A histidine on one of the target's helices anchors the geography of this site, with a hydrophobic patch to one side and a stretch of serines and arginines to the other. The target is a DUF2087 domain-containing protein from Gulosibacter, and its partner is an 85-residue minibinder.

Target sequence: MTHQWRNVIALFVNEQTRQVAGRLLLDETVHPDSLGLSPSRTRHVVSAIVNSGIAELATDGALTLTPSVFPELLSEGKREAKTGIQRFLVDGRIGTYPATPSERGALLRWVRDQVIAHDETLSETEMNERLSKFHDDVAVLRRYLVDFGLVERRYDGTEYRHSGVNHSRARRCVTPRVWRSRTSGPFPADVQTAGRTS

Starting binder: QEEISDEEEDENYEQLLALLLERGKNFNLKSKKEVEQFYSEFIRIAKEEFPIFDSGFLFNLFYFQFGDQIEDPDLLFDFYERFSR

The predicted pose of the binder on its target:
């Protein structure tokens, strides 16, 4: 990235760089000697303006606006747009569940990895407490995790654990079918399988 | 009323910049906690020792000196609100 939009916003925090930027935006040619500032403040202001990308120094030392920077900053903003599961988060919380099973599975896998470790077993109360950071309707979120096969619920409903490879192997050998989904929920049957194959 | 000469202000600026750069050596700029500690320490010392530079100038100096080295530069705008205003 040649110029970040943040560098331009930072100019506006300082009154002196803000005022010079304003003059440039009005298509004024700004000579550093016209600023009425000390040499050190002038050097700082000129450096910050040039470093932001909104202006260039002419051969006579004057500043002139570089309007082509603004399309470049828009391009940077598009690249910084949320991708993947981040599109479904607002301030780290689920805003809207994805409509497609593939995207929904990806979001739910990310949530699982935030709230439960591979070797961890949680009570429903502990699980709910951690899930509450991501959505107000914890019961729905918890049911999604079980229905997508991302966590396993004990058949008596008392405990939840990560459905990782190590757990799956040990569970098959020692206590098969102790861990299962509590409900079918509202998901189509293909949602439970297709989340891994689409 | 006090007026400080351009030469005195230039000396103060160079001392301020030297303070910023020297103190920065003590902090891991990839650590959010350490960047917060560094920013708040810089502002506290600079306001006491270099009162001719207001908080907007101090933020600007910090931002353009270290913003490219910080993993999440949006933190610096939050720190300005919390420690400089």
């Amino acid at each position: 990235m040649t110029h970040q939009w943040r560098n331009v916003i930072a100019l506006f925090v300082n009154e002196q760089t803000r005022q010079v930027a304003g003059r440039l935006l009005l298509d004024e040619t700004v000579h550093p000697d016209s600023l009425g500032l000390s040499p050190s403040r002038t050097r700082h202001v000129v450096s910050a303006i040039v470093n932001s990308g909104i202006a260039e120094l002419a051969t006579d030392g004057a500043l002139t606006l570089t309007p082509s920077v603004f399309p470049e900053l828009l391009s940077e903003g598009k690249r910084e747009a949320k991708t993947g599961i981040q599109r479904f988060l607002v301030d780290g919380r689920i805003g809207t569940y994805p409509a497609t099973p593939s995207e929904r599975g990806a979001l739910l896998r990310w949530v699982r990895d935030q709230v439960i470790a591979h070797d961890e077993t949680l009570s429903e109360t502990e699980m709910n407490e951690r899930l509450s950071k991501f959505h107000d309707d914890v019961a729905v979120l918890r049911r999604y995790l079980v229905d997508f096969g991302l966590v396993e619920r004990r058949y008596d409903g008392t405990e939840y654990r990560h459905s990782g490879v190590n757990h799956s192997r040990a569970r098959r050998c020692v206590t098969p079918r102790v861990w299962r989904s509590r409900t079918s929920g509202p998901f189509p049957a293909d949602v439970q399988t297709a989340g891994r194959t689409s | 009323q006090e007026e400080i000469s351009d030469e005195e202000e230039d000396e103060n600026y160079e001392q301020l910049l030297a303070l910023l750069l020297e103190r920065g050596k003590n902090f891991n700029l990839k650590s959010k906690k350490e960047v917060e500690q560094f920013y708040s320490e810089f502002i506290r010392i600079a306001k006491e020792e270099f009162p001719i530079f207001d908080s907007g100038f101090l933020f600007n100096l910090f931002y353009f000196q270290f913003g490219d080295q910080i993993e999440d530069p949006d933190l610096l705008f939050d720190f300005y609100e919390r420690f400089s205003r």

Every structure and outcome here comes from computation, and none from a measurement. Each step changes the best design so far, which I call the template.

Step 1. If I to M at position 52 and P to V at position 73 are engineered in, the target is predicted to find the binder an essentially unchanged partner. Loop residue 52 hydrogen bonds to target R41 through its backbone, which methionine does too. V73, in helix 4, stays against target R6 and adds H3, to no evident benefit. The template stays.

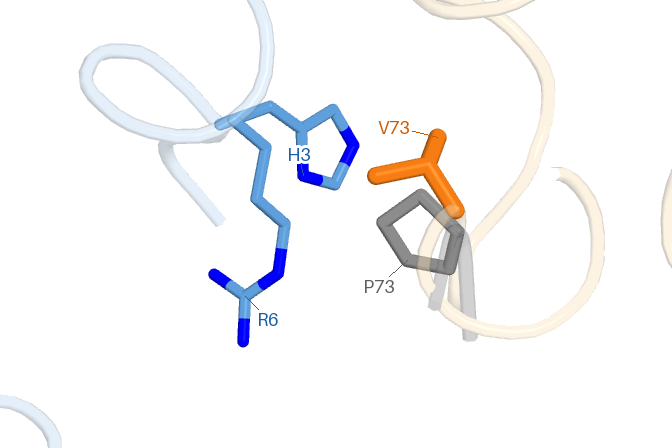
P to V at position 73 beside target H3 and R6, with the old side chain gray, the new one orange and target residues blue. Each close-up shows one of several predicted models, with close polar atoms joined by dashes; the text follows the consensus of the predictions, so the two can differ.

Step 2. When it comes to E to D at position 36 and N to S at position 60, predicted binding gets better, and both changes are kept. Position 36, in helix 2, lies off the interface. In helix 3, S60 still touches target N14 and hydrogen bonds to H44, but gives up asparagine's bonds to N14 and the A10 backbone. A smaller residue may fit more comfortably, though neither change is tested alone.

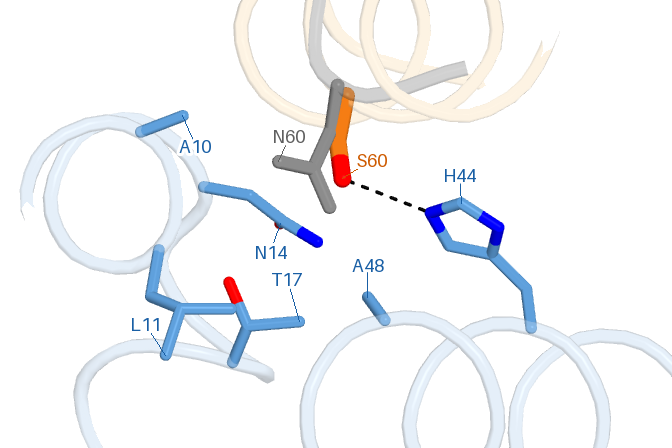
N to S at position 60, with target A10, N14 and H44.

Step 3. Predicted affinity after S to F at position 31 and F to W at position 64 stands about level with the template's, so neither is kept. Loop position 31 makes no lasting contact. The larger ring at 64, in helix 3, keeps target N7 and A48 and trades A10 and L11 for N51 and S52, apparently an even exchange.

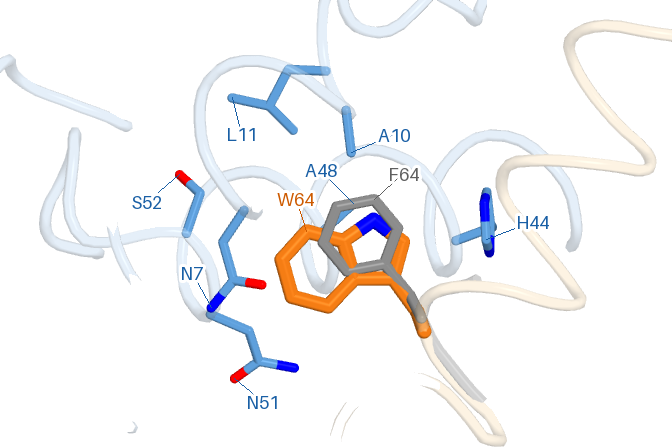
F to W at position 64, with target N7, A10, L11, A48, N51 and S52.

Step 4. The changes are D to Y at position 6 and E to I at position 14, and the modelled hold is neither clearly tighter nor looser. In helix 1, Y6 adds packing against target L37 and a hydrogen bond to the G36 backbone, while I14 forfeits the salt bridge to target R43. Gain and loss may cancel. The template stays.

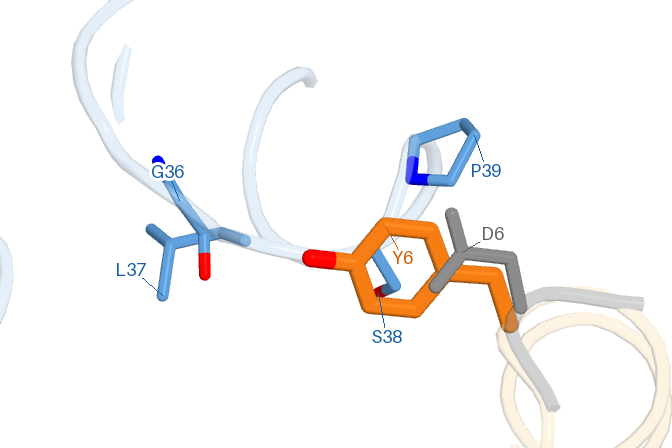
D to Y at position 6, with target G36, L37, S38 and P39.

Step 5. With F to L at position 59 and P to M at position 73, computed binding comes out far weaker than the template's. L59, in helix 3, keeps target V13 but loses A10, and M73 lies against target W5 and R6. Binder F64 also slides off target N7, A10 and L11 toward H44 and S47, suggesting that helix 3 has slipped on the hydrophobic patch.

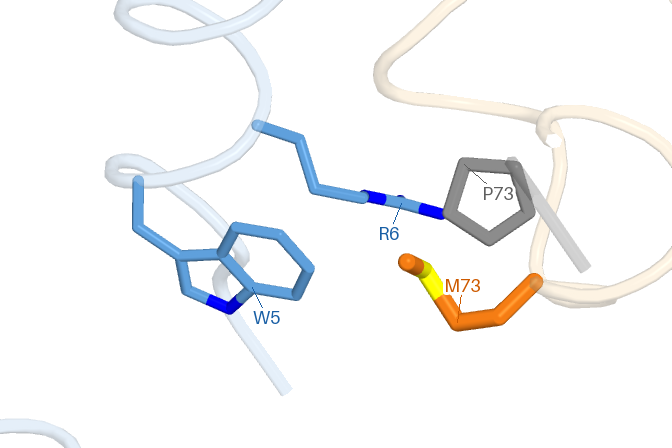
P to M at position 73 near target W5 and R6, with the old binder laid onto the new pose.

Step 6. Put in F to Y at position 50 and F to W at position 64, and the target is expected to find much the same partner. Loop position 50 has no steady contact either way, and W64 again swaps target A10 and L11 for N51 and S52. Neither is kept.

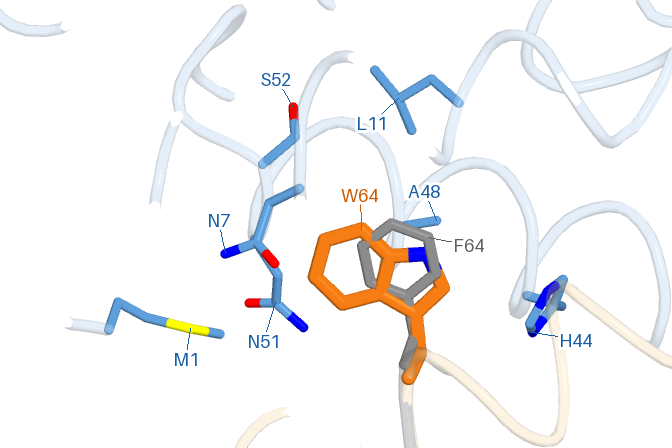
F to W at position 64, with target N7, A48, N51 and S52.

Step 7. Now, with F to W at position 64 and P to L at position 73, predicted binding gets better, and this becomes the template. W64 makes its familiar swap, L73 rests on target R6 without proline's H3 contact, and binder E9 loses a hydrogen bond to target S38. Since W64 has twice brought no gain, leucine or the combination is the likelier cause, but the contacts don't show why.

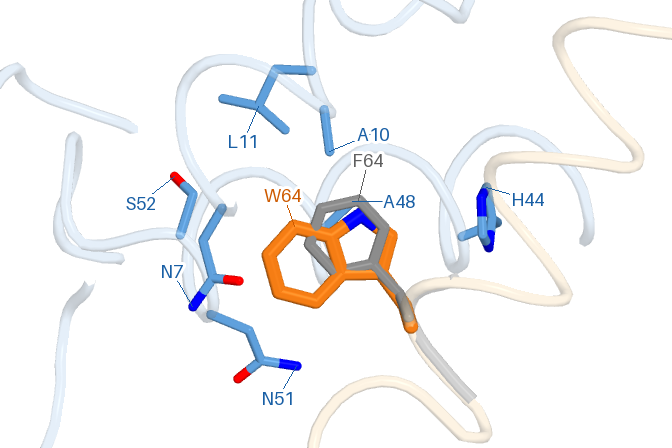
F to W at position 64, among target N7, H44, A48, N51 and S52.

Step 8. Predicted affinity after Y to T at position 63 and F to W at position 77 stands far below the template's. In the template, Y63 hydrogen bonds to target N7 and the backbone of R6 and N7, while F77 covers target R6, I9, A10 and V13. Threonine may be too short or tryptophan too bulky, but the variant cannot be placed reliably on the target, so that is guesswork.

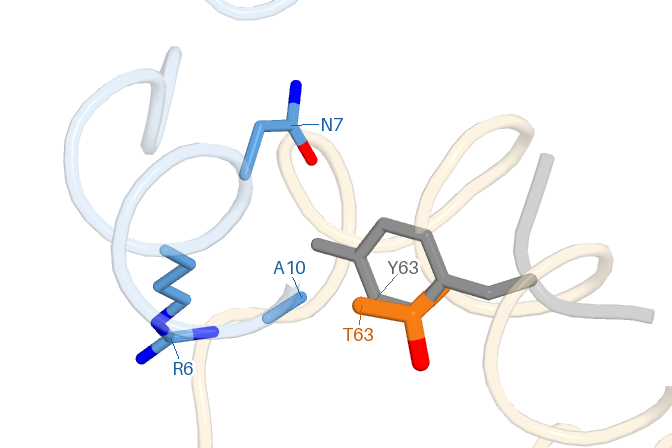
Y to T at position 63, with target R6, N7 and A10.

Step 9. The changes are D to Q at position 74 and F to V at position 77, and the modelled hold is looser. Neutral Q74 loses the salt bridge to target R6, and little V77 no longer reaches the hydrophobic patch. Either loss in helix 4 could be responsible, and new contacts from binder Y63 and I70 to target R6 apparently fail to compensate.

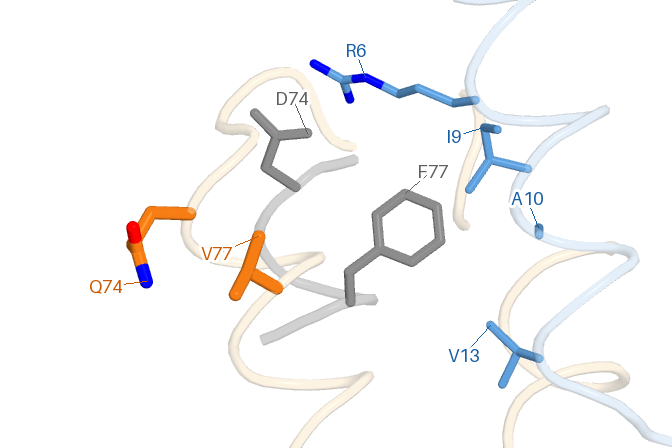
D to Q at position 74 and F to V at position 77, with target R6, I9, A10 and V13.

Step 10. With E to D at position 9 and Q to N at position 65, computed binding comes out stronger, and both join the template. D9 keeps the salt bridge to target R41 and regains the hydrogen bond to S38, while position 65 has no steady contact. The shorter acid plausibly suits this polar spot, although its effect is not isolated.

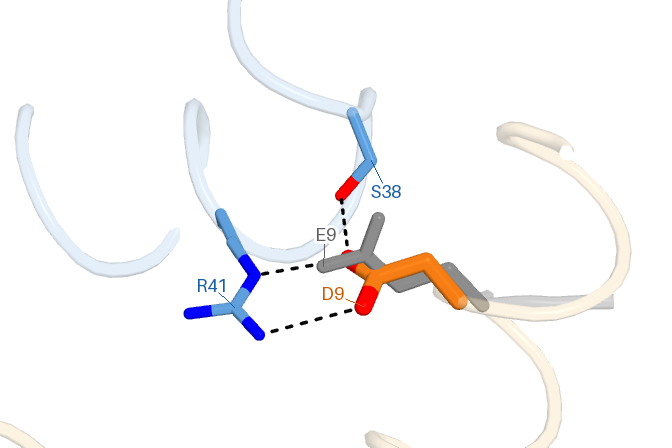
E to D at position 9, with target S38 and R41.

Step 11. If D to I at position 68 and Y to F at position 80 go in, the target is predicted to find a looser partner. I68 gains a backbone hydrogen bond to target R6 and packing against N7, but F80 loses target V13. Binder Y63 also loses its bonds to the target backbone, and W64 leaves target L11. The new contacts may displace more useful ones.

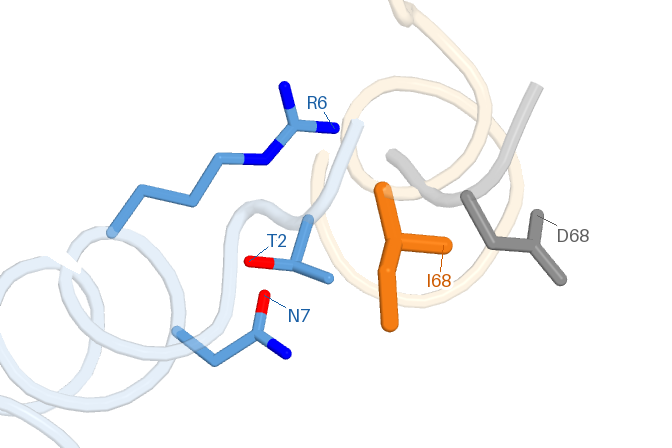
D to I at position 68, with target T2, R6 and N7.

Step 12. As for D to I at position 10 and Y to E at position 13, predicted binding gets much worse. D10 hydrogen bonds to target S38 and S40, including the S40 backbone, as aspartate often does at the start of a helix. Isoleucine only grazes S40. E13 bonds to target S40 but loses tyrosine's contact with H44, and binder D9 loses its bridge to target R41. The polar network of helix 1 seems to unravel.

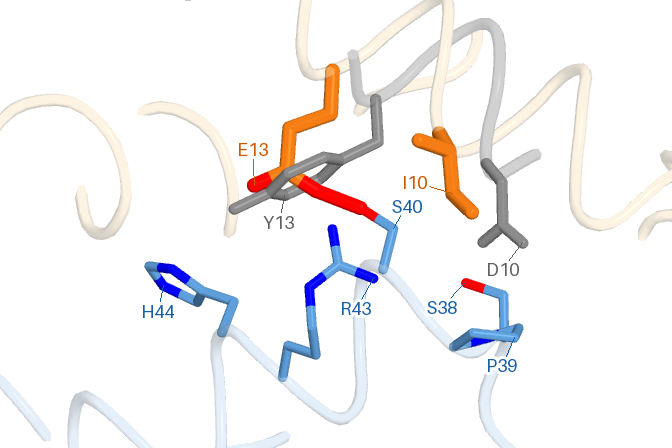
D to I at position 10 and Y to E at position 13, with target S38, S40 and H44.

Step 13. Computed affinity after I to M at position 52 and S to F at position 60 stands far below the template's, and no trustworthy bound arrangement emerges. M52 is tolerated in step 1, so suspicion falls on F60. Its ring cannot replace serine's hydrogen bond to target H44 and probably crowds the space beside target N14.

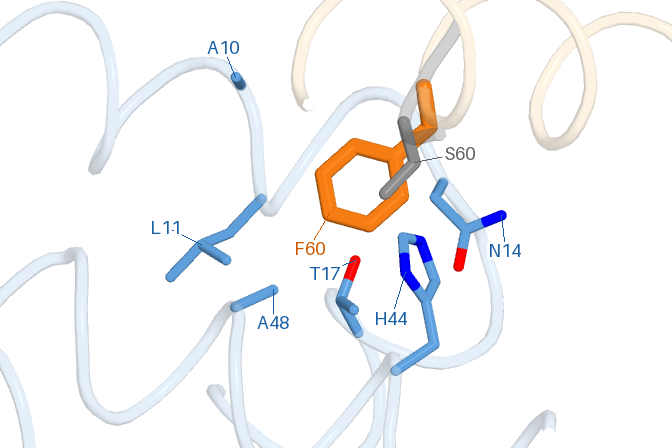
S to F at position 60, with target A10, N14 and H44.

Step 14. The changes are E to R at position 14 and F to A at position 57, and the predicted hold is much looser. R14 replaces the acid that pairs with target R43 and merely brushes S40. A57, in helix 3, lacks the ring that lies against target R41 and H44, and hardly reaches N14. Both charge reversal and lost packing could contribute.

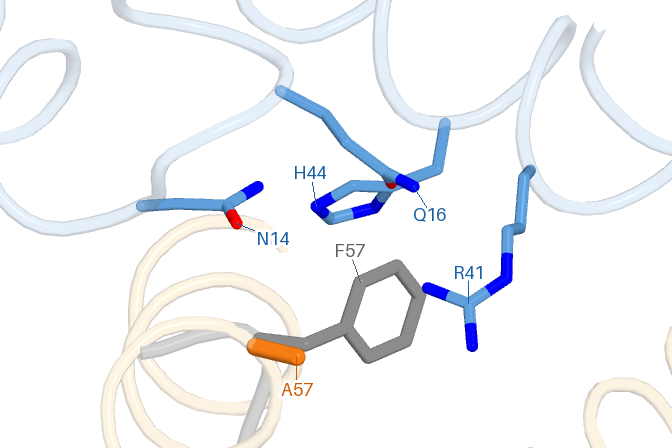
F to A at position 57, with target N14, R41 and H44.

Step 15. With D to E at position 10 and D to G at position 74, modelled binding comes out far weaker. E10 keeps its bonds to target S40 and gains a salt bridge to R43, but loses S38. G74 gives up the bridge to target R6, and binder F77 loses target R6 and A10. Glycine may also destabilize helix 4.

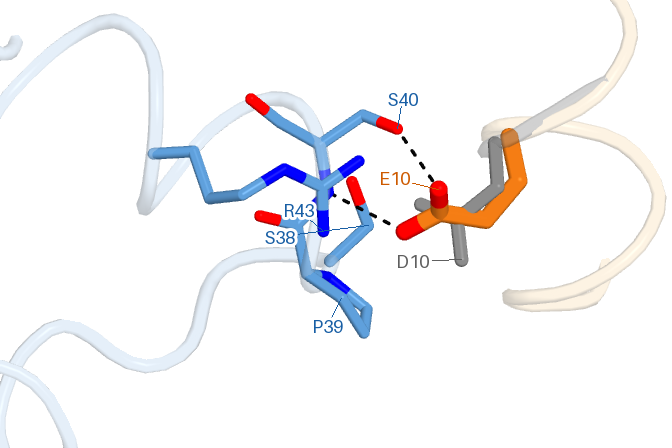
D to E at position 10, with target S38, P39, S40 and R43.

Step 16. Engineer in F to W at position 53 and Y to N at position 63, and the target is expected to find a far looser partner. In the template, loop residue F53 leans on target R41 and Y63 on target N7 and A10. Asparagine probably lacks tyrosine's reach and packing surface, but the variant's placement is too uncertain to assign blame.

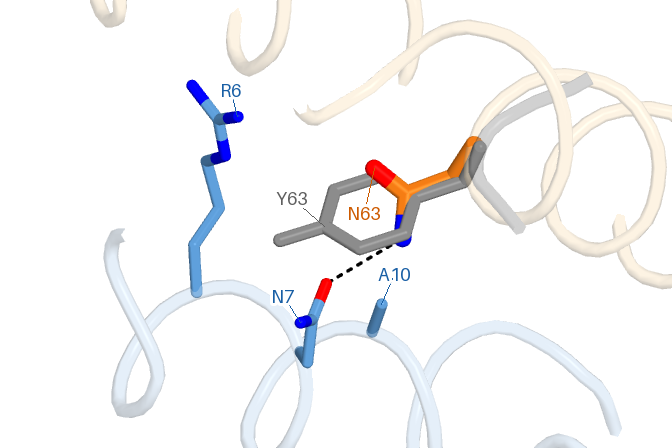
Y to N at position 63, with target R6, N7 and A10.

Step 17. When it comes to D to Q at position 9 and Y to L at position 63, predicted binding gets much worse, again without a dependable pose. Q9 lacks the charge that pairs with target R41, and leucine's side chain cannot hydrogen bond to target R6 or N7. Every replacement of Y63 accompanies such a collapse, which implicates it, though always alongside another change.

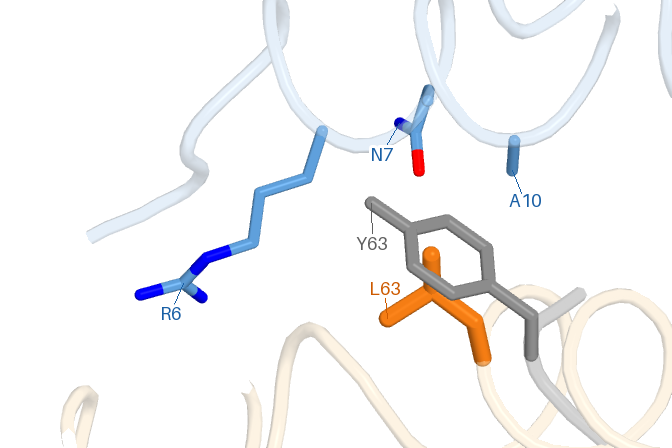
Y to L at position 63, with target R6, N7 and A10.

The best design is the template from step 10, carrying D9, D36, S60, W64, N65 and L73. It is predicted to bind far better than the start, with a confidently modelled interface.

Final binder: QEEISDEEDDENYEQLLALLLERGKNFNLKSKKEVDQFYSEFIRIAKEEFPIFDSGFLFSLFYWNFGDQIEDLDLLFDFYERFSR

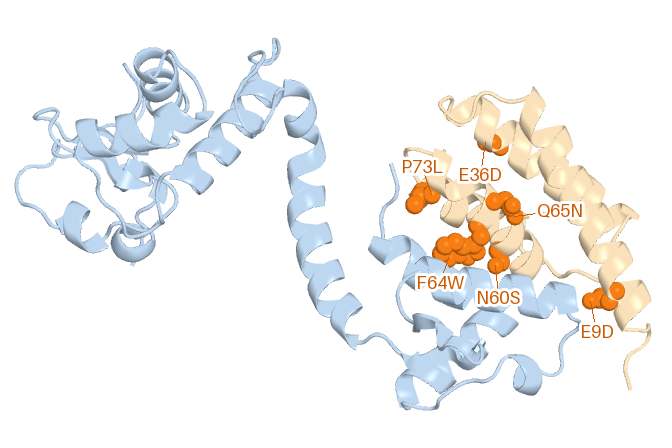
The whole final complex, with the target pale blue, the binder pale orange and side chains that differ from the start as orange spheres.

Against this target, the predictions favor an acidic helix 1, with aspartates at binder positions 9 and 10 for target S38, S40 and R41. Binder E14 pairs with target R43, though step 4 suggests that bridge can be traded away. Aromatic rings at binder positions 13, 53 and 57 cover target R41 and H44, and position 60 appears to suit a small polar residue.

Across the site, they favor binder F59, F77 and Y80 on the patch around target A10 and V13, Y63 against target N7, and D74 paired with target R6. Position 64 accepts F or W, and the best design combines W64 with L73. They argue against replacing Y63, adding bulk at 60, shrinking the rings at 57, 59 or 77, and removing the acids at 9, 10 or 74, with the caution that each warning is inferred from paired changes.